The target was a histidine phosphotransferase from Dyadobacter.

Target sequence: MALNLNPALDLAYIDQAYGDDPVILYMIFDAFLSDSLPRWRALELALETDNKKEAASIVHGLKPSFTMAGLTGIRPRVEILERAIKDNETNDALMNMYVEINTDINVFLPILEEESARLKAM

Starting nanobody (VHH), numbered sequentially along the chain: QVQLVESGGGMVQPGGSLRLSCAASGFPDDVYFSGWVRRAPGKGPEWVSTIMDGLGGANYADSVKGRFTISRDNAKNTLYLQMNSLKPEDTALYYCAAFDSEDDYIHWGQGTQVTVSS

Computed backbone of the complex, before any changes:
Amino acid sequence: MALNLNPALDLAYIDQAYGDDPVILYMIFDAFLSDSLPRWRALELALETDNKKEAASIVHGLKPSFTMAGLTGIRPRVEILERAIKDNETNDALMNMYVEINTDINVFLPILEEESARLKAM
Amino acid sequence: QVQLVESGGGMVQPGGSLRLSCAASGFPDDVYFSGWVRRAPGKGPEWVSTIMDGLGGANYADSVKGRFTISRDNAKNTLYLQMNSLKPEDTALYYCAAFDSEDDYIHWGQGTQVTVSS
């Protein structure tokens, strides 16, 4: 295939949603790296400072970002975190959930960075 | 059912301006990703611009940077594309796209024609 995307991404979703256009995919991945990822990092601070109103606002806005970038396995776990925030679960429980999700996001991060750079050069 | 309706297209001379609108209805929640795609005669689709919610995460294709501005009015649930310094190469059918969080897909409008001719 012309794009040969990393199979850790949800290739079936990406193909169905965007096809194999490198310009469209570059714009999606760049938007995730430049906008969504900083907002995910800001969520950590909101949880650390027990600002649940801000945390709920951030996590709500991030749910579709994971799906759109082909991290479809992450999306449901972010939904669970959102519900836990809204249900006022303890700050320790919320931070544990965040850290567990963040560990997996960090596995995807170099993949997204490499694919974004490769797609831009095409 | 999500529906996107574009408007604001028309004929304009090179150097002119147009403002495209995309009225969105049937969205269950805030729209977090939306954008404009165009199809020039005889060519495939080209992403023109995208915006990630109202916080201003806007991106542009190199061919339109500095000339086009994407914006969103959340109160009116409407996406805009301000197109300045138009060139004949901008002649295309312009489609609005938006992500629907209920089905996890991008949906498309039917398009509005922009014709830039000398």

All structures and binding outcomes were predicted computationally, and none was confirmed by measurement.

## Trial 1: Phe33 and Phe99

With leucine in place of Phe33 in CDR1 and methionine in place of Phe99 in CDR3, predicted binding was far worse than for the starting design, which remained the template. Phe33 had rested against target Ile28 and Met68, and Phe99 against target Pro64, Thr67 and Met68. Both replacements were hydrophobic, so ring shape may have mattered, but the variant could not be placed reliably on the target.

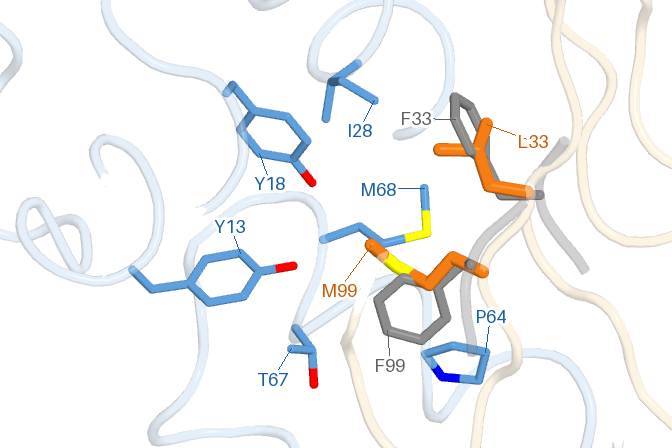
Leucine at binder position 33 and methionine at 99, overlaid on the template's pose near target Ile28, Pro64 and Met68, with old side chains gray, new ones orange and target residues blue. Dashes in these pictures mark polar contacts in a single prediction; the discussion ignores those that don't recur across predictions.

## Trial 2: Asp53 and Ser101

For phenylalanine in place of Asp53 in CDR2 and isoleucine in place of Ser101 in CDR3, computed binding was much lower, and the template stayed. Asp53 had formed a salt bridge with target Arg39, while Ser101 had only grazed target Arg75. No dependable pose emerged. Losing the charge pair was a plausible cause, although neither change was tested alone.

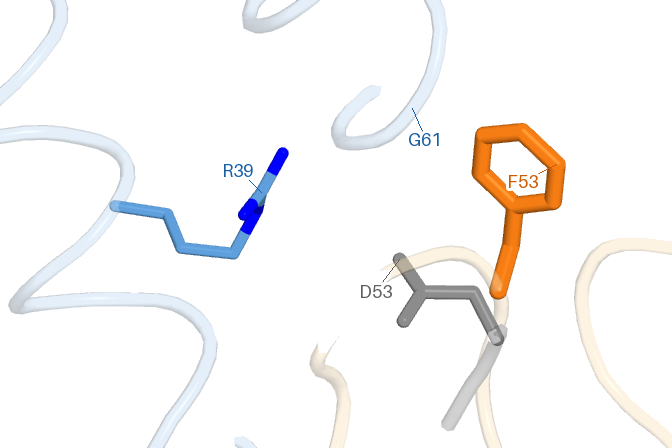
Phenylalanine in place of binder Asp53, with target Arg39 and Gly61.

## Trial 3: Asp104 and Ile106

When CDR3 received tyrosine in place of Asp104 and valine in place of Ile106, the binder was predicted to bind worse, and neither change was kept. Asp104 had made a salt bridge to target Arg75, a backbone hydrogen bond to target Tyr13 and a contact with target Thr67. Ile106 had leaned on target Tyr18. The changes removed a charge and shortened a hydrophobic side chain, but the new contacts were uncertain.

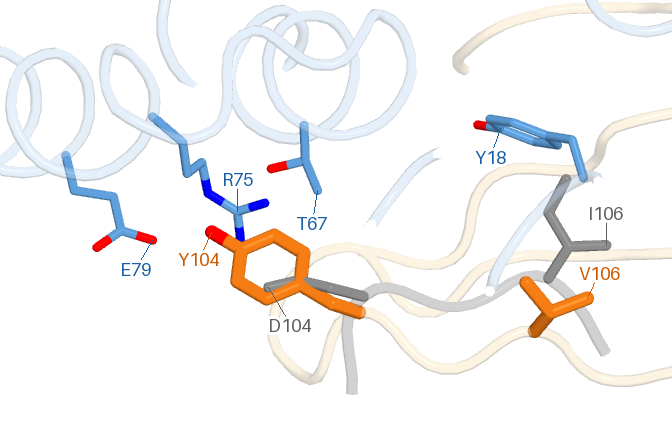
Tyrosine at binder position 104 and valine at 106, overlaid on the template's pose near target Tyr18, Thr67 and Arg75.

## Trial 4: Phe33 and Tyr105

With threonine in place of Phe33 in CDR1 and leucine in place of Tyr105 in CDR3, modelled binding was far worse, so the template stood. Phe33 had met target Ile28 and Met68, and Tyr105 had met target Gln16. Smaller side chains may have covered these helical surfaces poorly, though there was no trustworthy pose to show it.

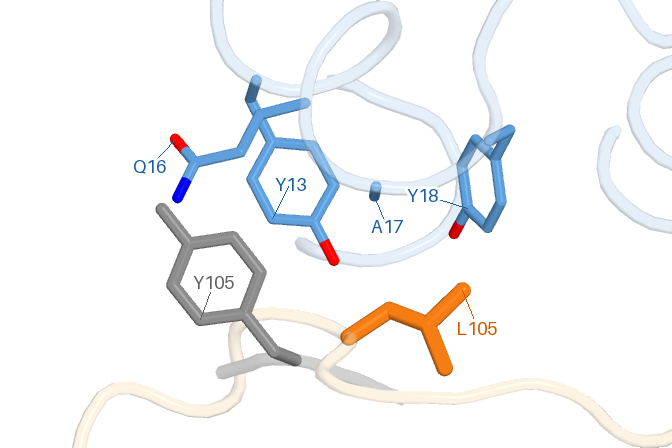
Leucine in place of binder Tyr105, with target Tyr13, Gln16, Ala17 and Tyr18.

## Trial 5: Phe99

For methionine in place of binder Phe99 alone, predicted binding was lower, and the phenylalanine was retained. The variant's position on the target was unresolved. A flexible chain probably could not reproduce the broad face that the ring presented to target Pro64, Thr67 and Met68. The loss was milder than in trial 1, suggesting that leucine at binder position 33 had added its own cost.

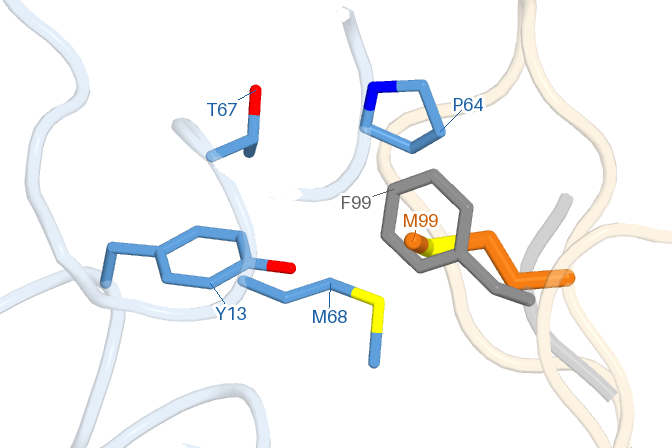
Methionine in place of binder Phe99, with target Pro64, Thr67 and Met68.

## Trial 6: Gly57 and Phe99

Given alanine in place of Gly57 in CDR2 and leucine in place of Phe99 in CDR3, the binder was expected to bind far worse, and both changes were dropped. Gly57 had made no consistent target contact, and the variant had no reliable pose. Removing the ring from target Pro64, Thr67 and Met68 again accompanied a loss, but the alanine could also have contributed.

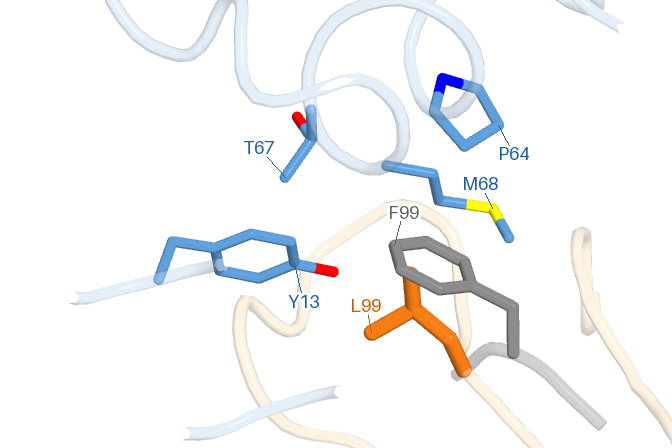
Leucine in place of binder Phe99, with target Pro64, Thr67 and Met68.

## Trial 7: Tyr32 and Asp53

With leucine in place of Tyr32 in CDR1 and tryptophan in place of Asp53 in CDR2, computed binding was worse, leaving the template unchanged. Leu32 preserved the tyrosine's contact with target Pro64. Trp53 merely brushed target Arg39, with which aspartate had formed a salt bridge, and binder Met52 came away from target Ala31. Either loss could have contributed.

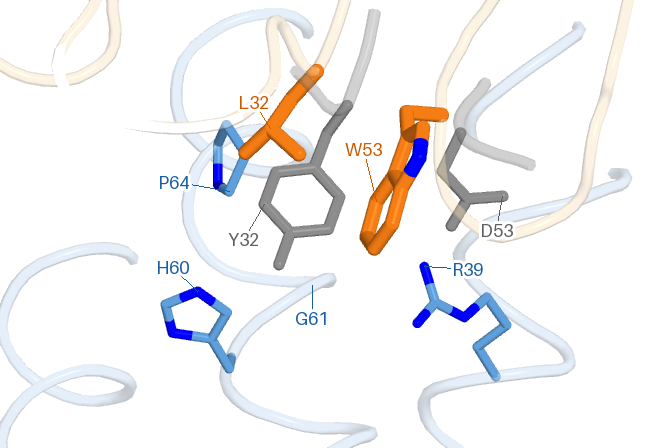
Leucine at binder position 32 and tryptophan at 53, with target Arg39, His60 and Pro64.

## Trial 8: lysine at position 32

For lysine in place of binder Tyr32, predicted binding was much lower, and the tyrosine stayed. Its ring had lain against target Pro64, a common pairing for aromatic side chains. Lysine offered no flat face and brought a positive charge to a nonpolar contact. That mismatch remained an inference, since the complex could not be modelled with confidence.

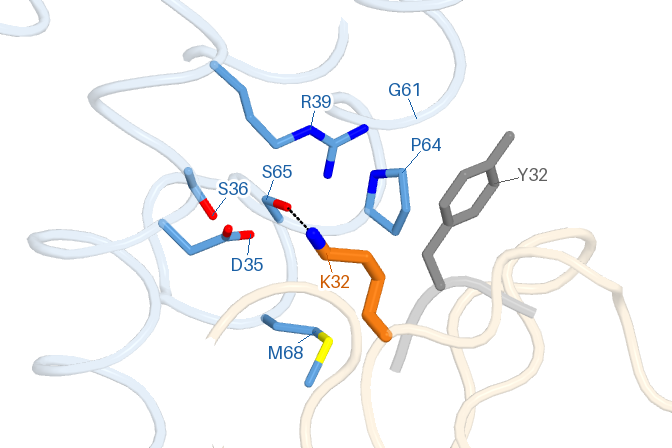
Lysine in place of binder Tyr32, with target Asp35, Arg39, Pro64 and Met68.

## Trial 9: arginine at position 32

When arginine was put in place of its Tyr32, the binder was predicted to bind worse, and the template was kept. Again no pose was dependable. Arginine cost less than lysine, perhaps because its planar end partly imitated a ring, but neither positive side chain appeared to suit the surface around target Pro64.

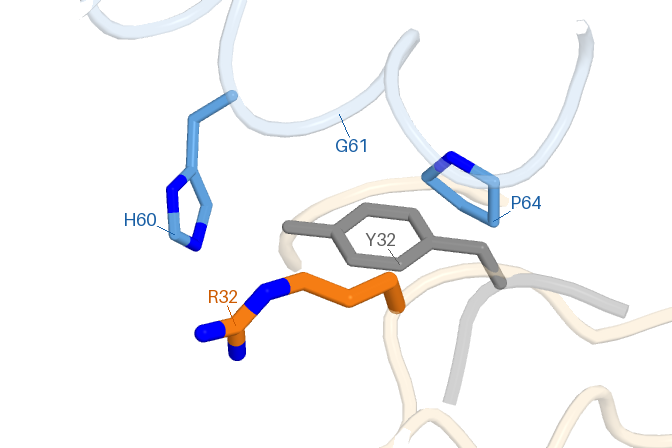
Arginine in place of binder Tyr32, with target His60, Gly61 and Pro64.

## Trial 10: tyrosine at position 104

With tyrosine in place of binder Asp104 as the only change, modelled binding was worse, and the aspartate remained. The new contacts could not be established, but a neutral ring could not replace the salt bridge to target Arg75. This change alone produced a loss broadly like that in trial 3, leaving the effect of that trial's valine unclear.

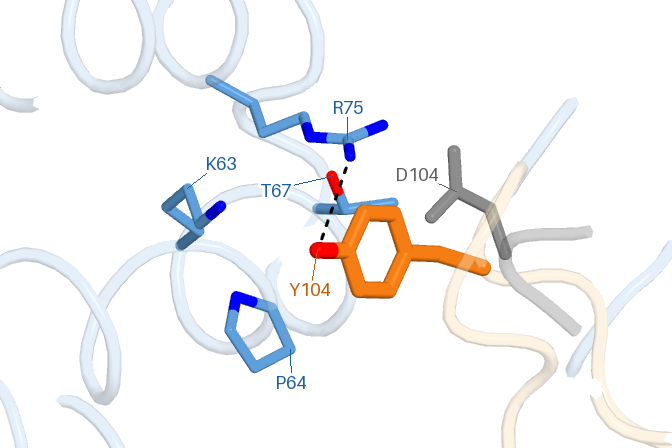
Tyrosine in place of binder Asp104, with target Lys63, Thr67 and Arg75.

## Trial 11: Met52

For glutamine in place of Met52 in CDR2, predicted binding was much higher, and this variant became the template. Methionine had touched target Ala31, whereas glutamine lay against target Arg39, and the binder shifted its pose. In the framework, Val37 gained contact with target Met27, and Pro45 with target Val23 and Met27. Binder Phe33 left target Ile28 and Met68, and binder Trp47 left target Ile24.

A polar amide plausibly suited the charged surroundings of target Arg39, although the benefit may have come as much from the rearranged interface as from the glutamine's own contact.

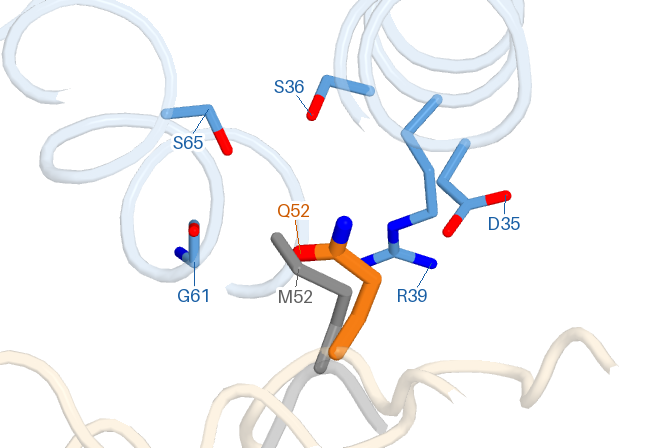
Glutamine in place of binder Met52, with the previous binder overlaid on the new pose near target Asp35, Ser36 and Arg39.

## Trial 12: Leu55 and Gly57

Once CDR2 carried aspartate in place of Leu55 and tyrosine in place of Gly57, the binder was predicted to bind better, and both changes joined Gln52 in the template. Asp55 gave up leucine's packing against target Ser57, kept the backbone hydrogen bond to it, and added a salt bridge to target Arg39. Tyr57 settled against that arginine, which glycine had scarcely reached. Binder Asp53 also gained packing and a hydrogen bond with target His60.

An acid and an aromatic ring are complementary partners for arginine, which could explain the gain, but their separate shares were unknown.

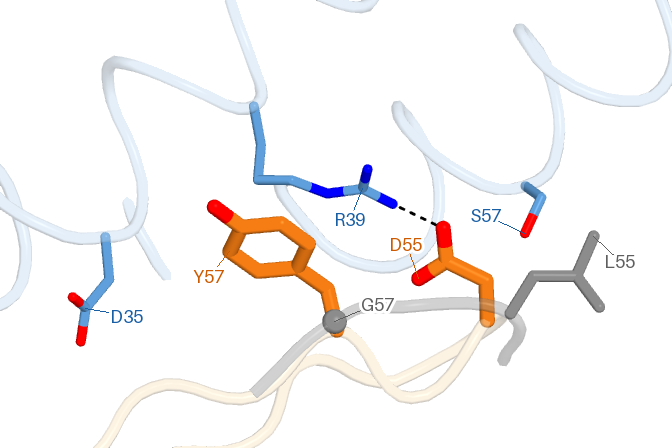
Aspartate at binder position 55 and tyrosine at 57, with target Asp35, Arg39 and Ser57.

## Trial 13: glycine at position 104

With glycine in place of binder Asp104, computed binding was far worse than for the updated template, and the change was discarded. The backbone hydrogen bond to target Tyr13 survived, but the contact with target Thr67 and the salt bridge to target Arg75 vanished. Binder Gln52 also lost a hydrogen bond to the backbone of target Asp35. Together with trial 10, this suggested that the acidic side chain mattered, and glycine may additionally have loosened CDR3.

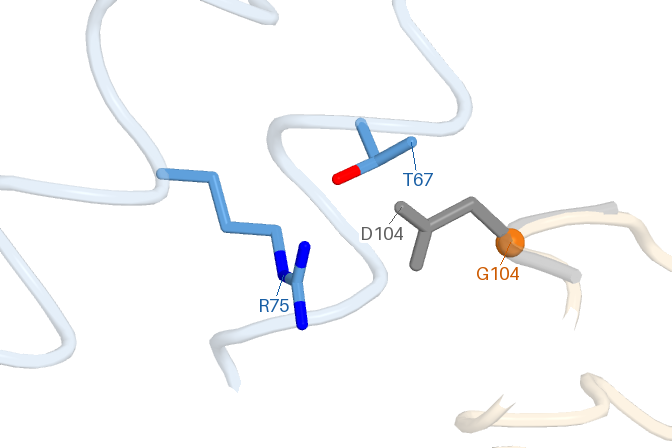
Glycine in place of binder Asp104, with target Thr67 and Arg75.

## Trial 14: Gly54 and Tyr57

For glutamate in place of Gly54 and phenylalanine in place of Tyr57, both in CDR2, predicted binding was roughly steady, so the template was not replaced. Gly54 had skimmed target Ser57 and His60, and Glu54 only skimmed the histidine. Phe57 lay against target Arg39 as tyrosine had. Binder Asp53 left target His60 and took over the salt bridge to the arginine from binder Asp55. The arginine thus still had a ring and an acid, which may explain the even result.

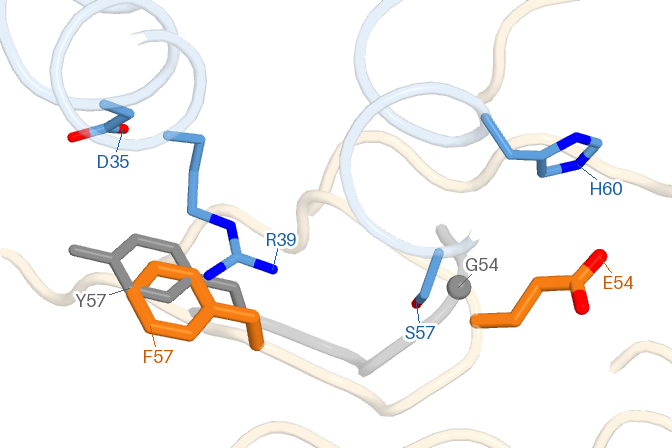
Glutamate at binder position 54 and phenylalanine at 57, with target Arg39, Ser57 and His60.

## Trial 15: Phe99 and Tyr105

Given valine in place of Phe99 and threonine in place of Tyr105 in CDR3, the binder was expected to bind far worse, and the template held. Val99 still reached target Pro64 and Met68 but not Thr67. Tyr105 had covered target Tyr13, Gln16 and Ala17, whereas threonine hardly met the first of these. Binder Gln52 lost its hydrogen bond to the backbone of target Asp35.

Binder Asp104 gained a hydrogen bond to target Thr67, and binder Ile106 a contact with target Tyr18, but these apparently could not compensate for two missing rings.

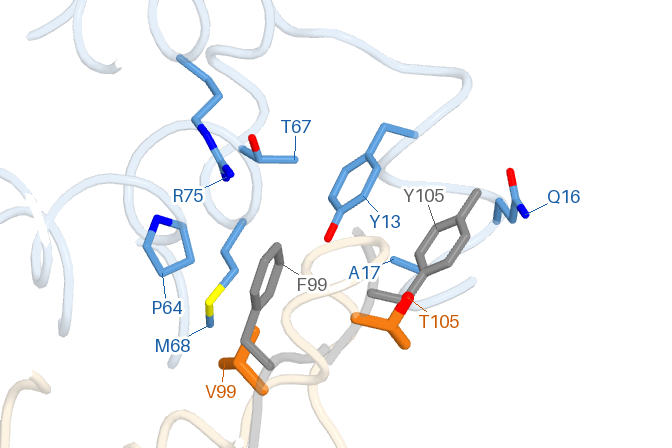
Valine at binder position 99 and threonine at 105, with target Tyr13, Gln16, Pro64, Thr67 and Met68.

## Trial 16: Ile106

With proline in place of Ile106 in CDR3, modelled binding was far worse, and the isoleucine was kept. It had sat against target Met68, while proline made only glancing contact with target Tyr13. The pose moved, taking binder Val37 off target Met27 and binder Pro45 off target Val23 and Met27. Binder Tyr32 gained a hydrogen bond to the backbone of target His60 and a contact with target Gly61, and binder Trp47 returned to target Ile24. Proline's constrained backbone may have reshaped the loop at the expense of the framework contacts.

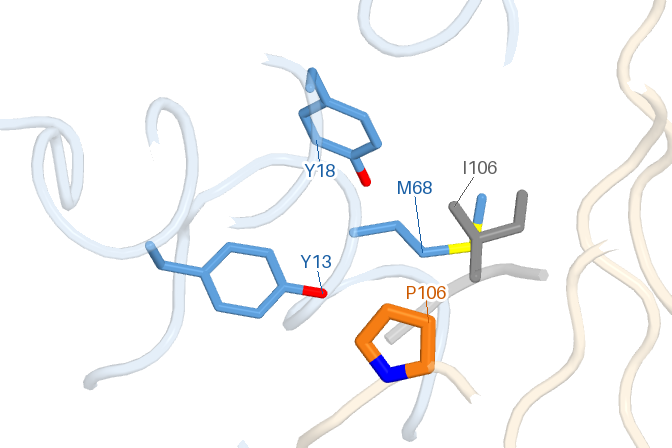
Proline in place of binder Ile106, with target Tyr13, Tyr18 and Met68.

## The resulting design and the target's preferences

The best design came from trial 12, with glutamine in place of Met52, aspartate in place of Leu55 and tyrosine in place of Gly57. It was predicted to bind far better than the start, and its interface was modelled with confidence.

Final sequence: QVQLVESGGGMVQPGGSLRLSCAASGFPDDVYFSGWVRRAPGKGPEWVSTIQDGDGYANYADSVKGRFTISRDNAKNTLYLQMNSLKPEDTALYYCAAFDSEDDYIHWGQGTQVTVSS

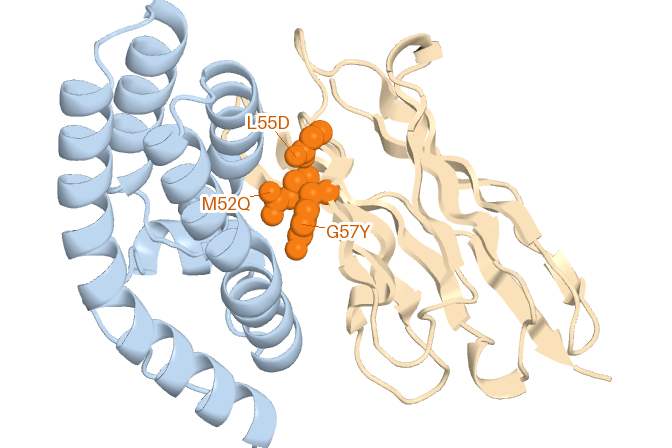
The whole final complex, with the target pale blue, the binder pale orange and side chains that differ from the start as orange spheres.

In CDR2, the predictions favored polar side chains with one aromatic ring. Binder Gln52, Asp55 and Tyr57 surrounded target Arg39, and phenylalanine appeared tolerable at 57 in the one pairing tried. Binder Asp53 hydrogen-bonded to target His60, and binder Thr50 and Asn59, which were never varied, to target Asp35.

Elsewhere they favored aromatic residues at binder positions 32 and 99 against the helix carrying target Pro64, and aspartate at binder position 104 opposite target Arg75. Binder Ile106 supplied hydrophobic contact with target Met68. Binder Tyr105 also seemed worth keeping against target Tyr13, Gln16 and Ala17, though it was never changed alone. Framework Val37, Pro45 and Trp47 covered the hydrophobic patch around target Met27, but were not tested directly.

The predictions argued against a positive charge at binder position 32, a non-aromatic side chain at 99, removal of the acid at 104 and proline at 106. Bulky aromatics at binder position 53 also fared poorly, although they were tried only alongside other changes.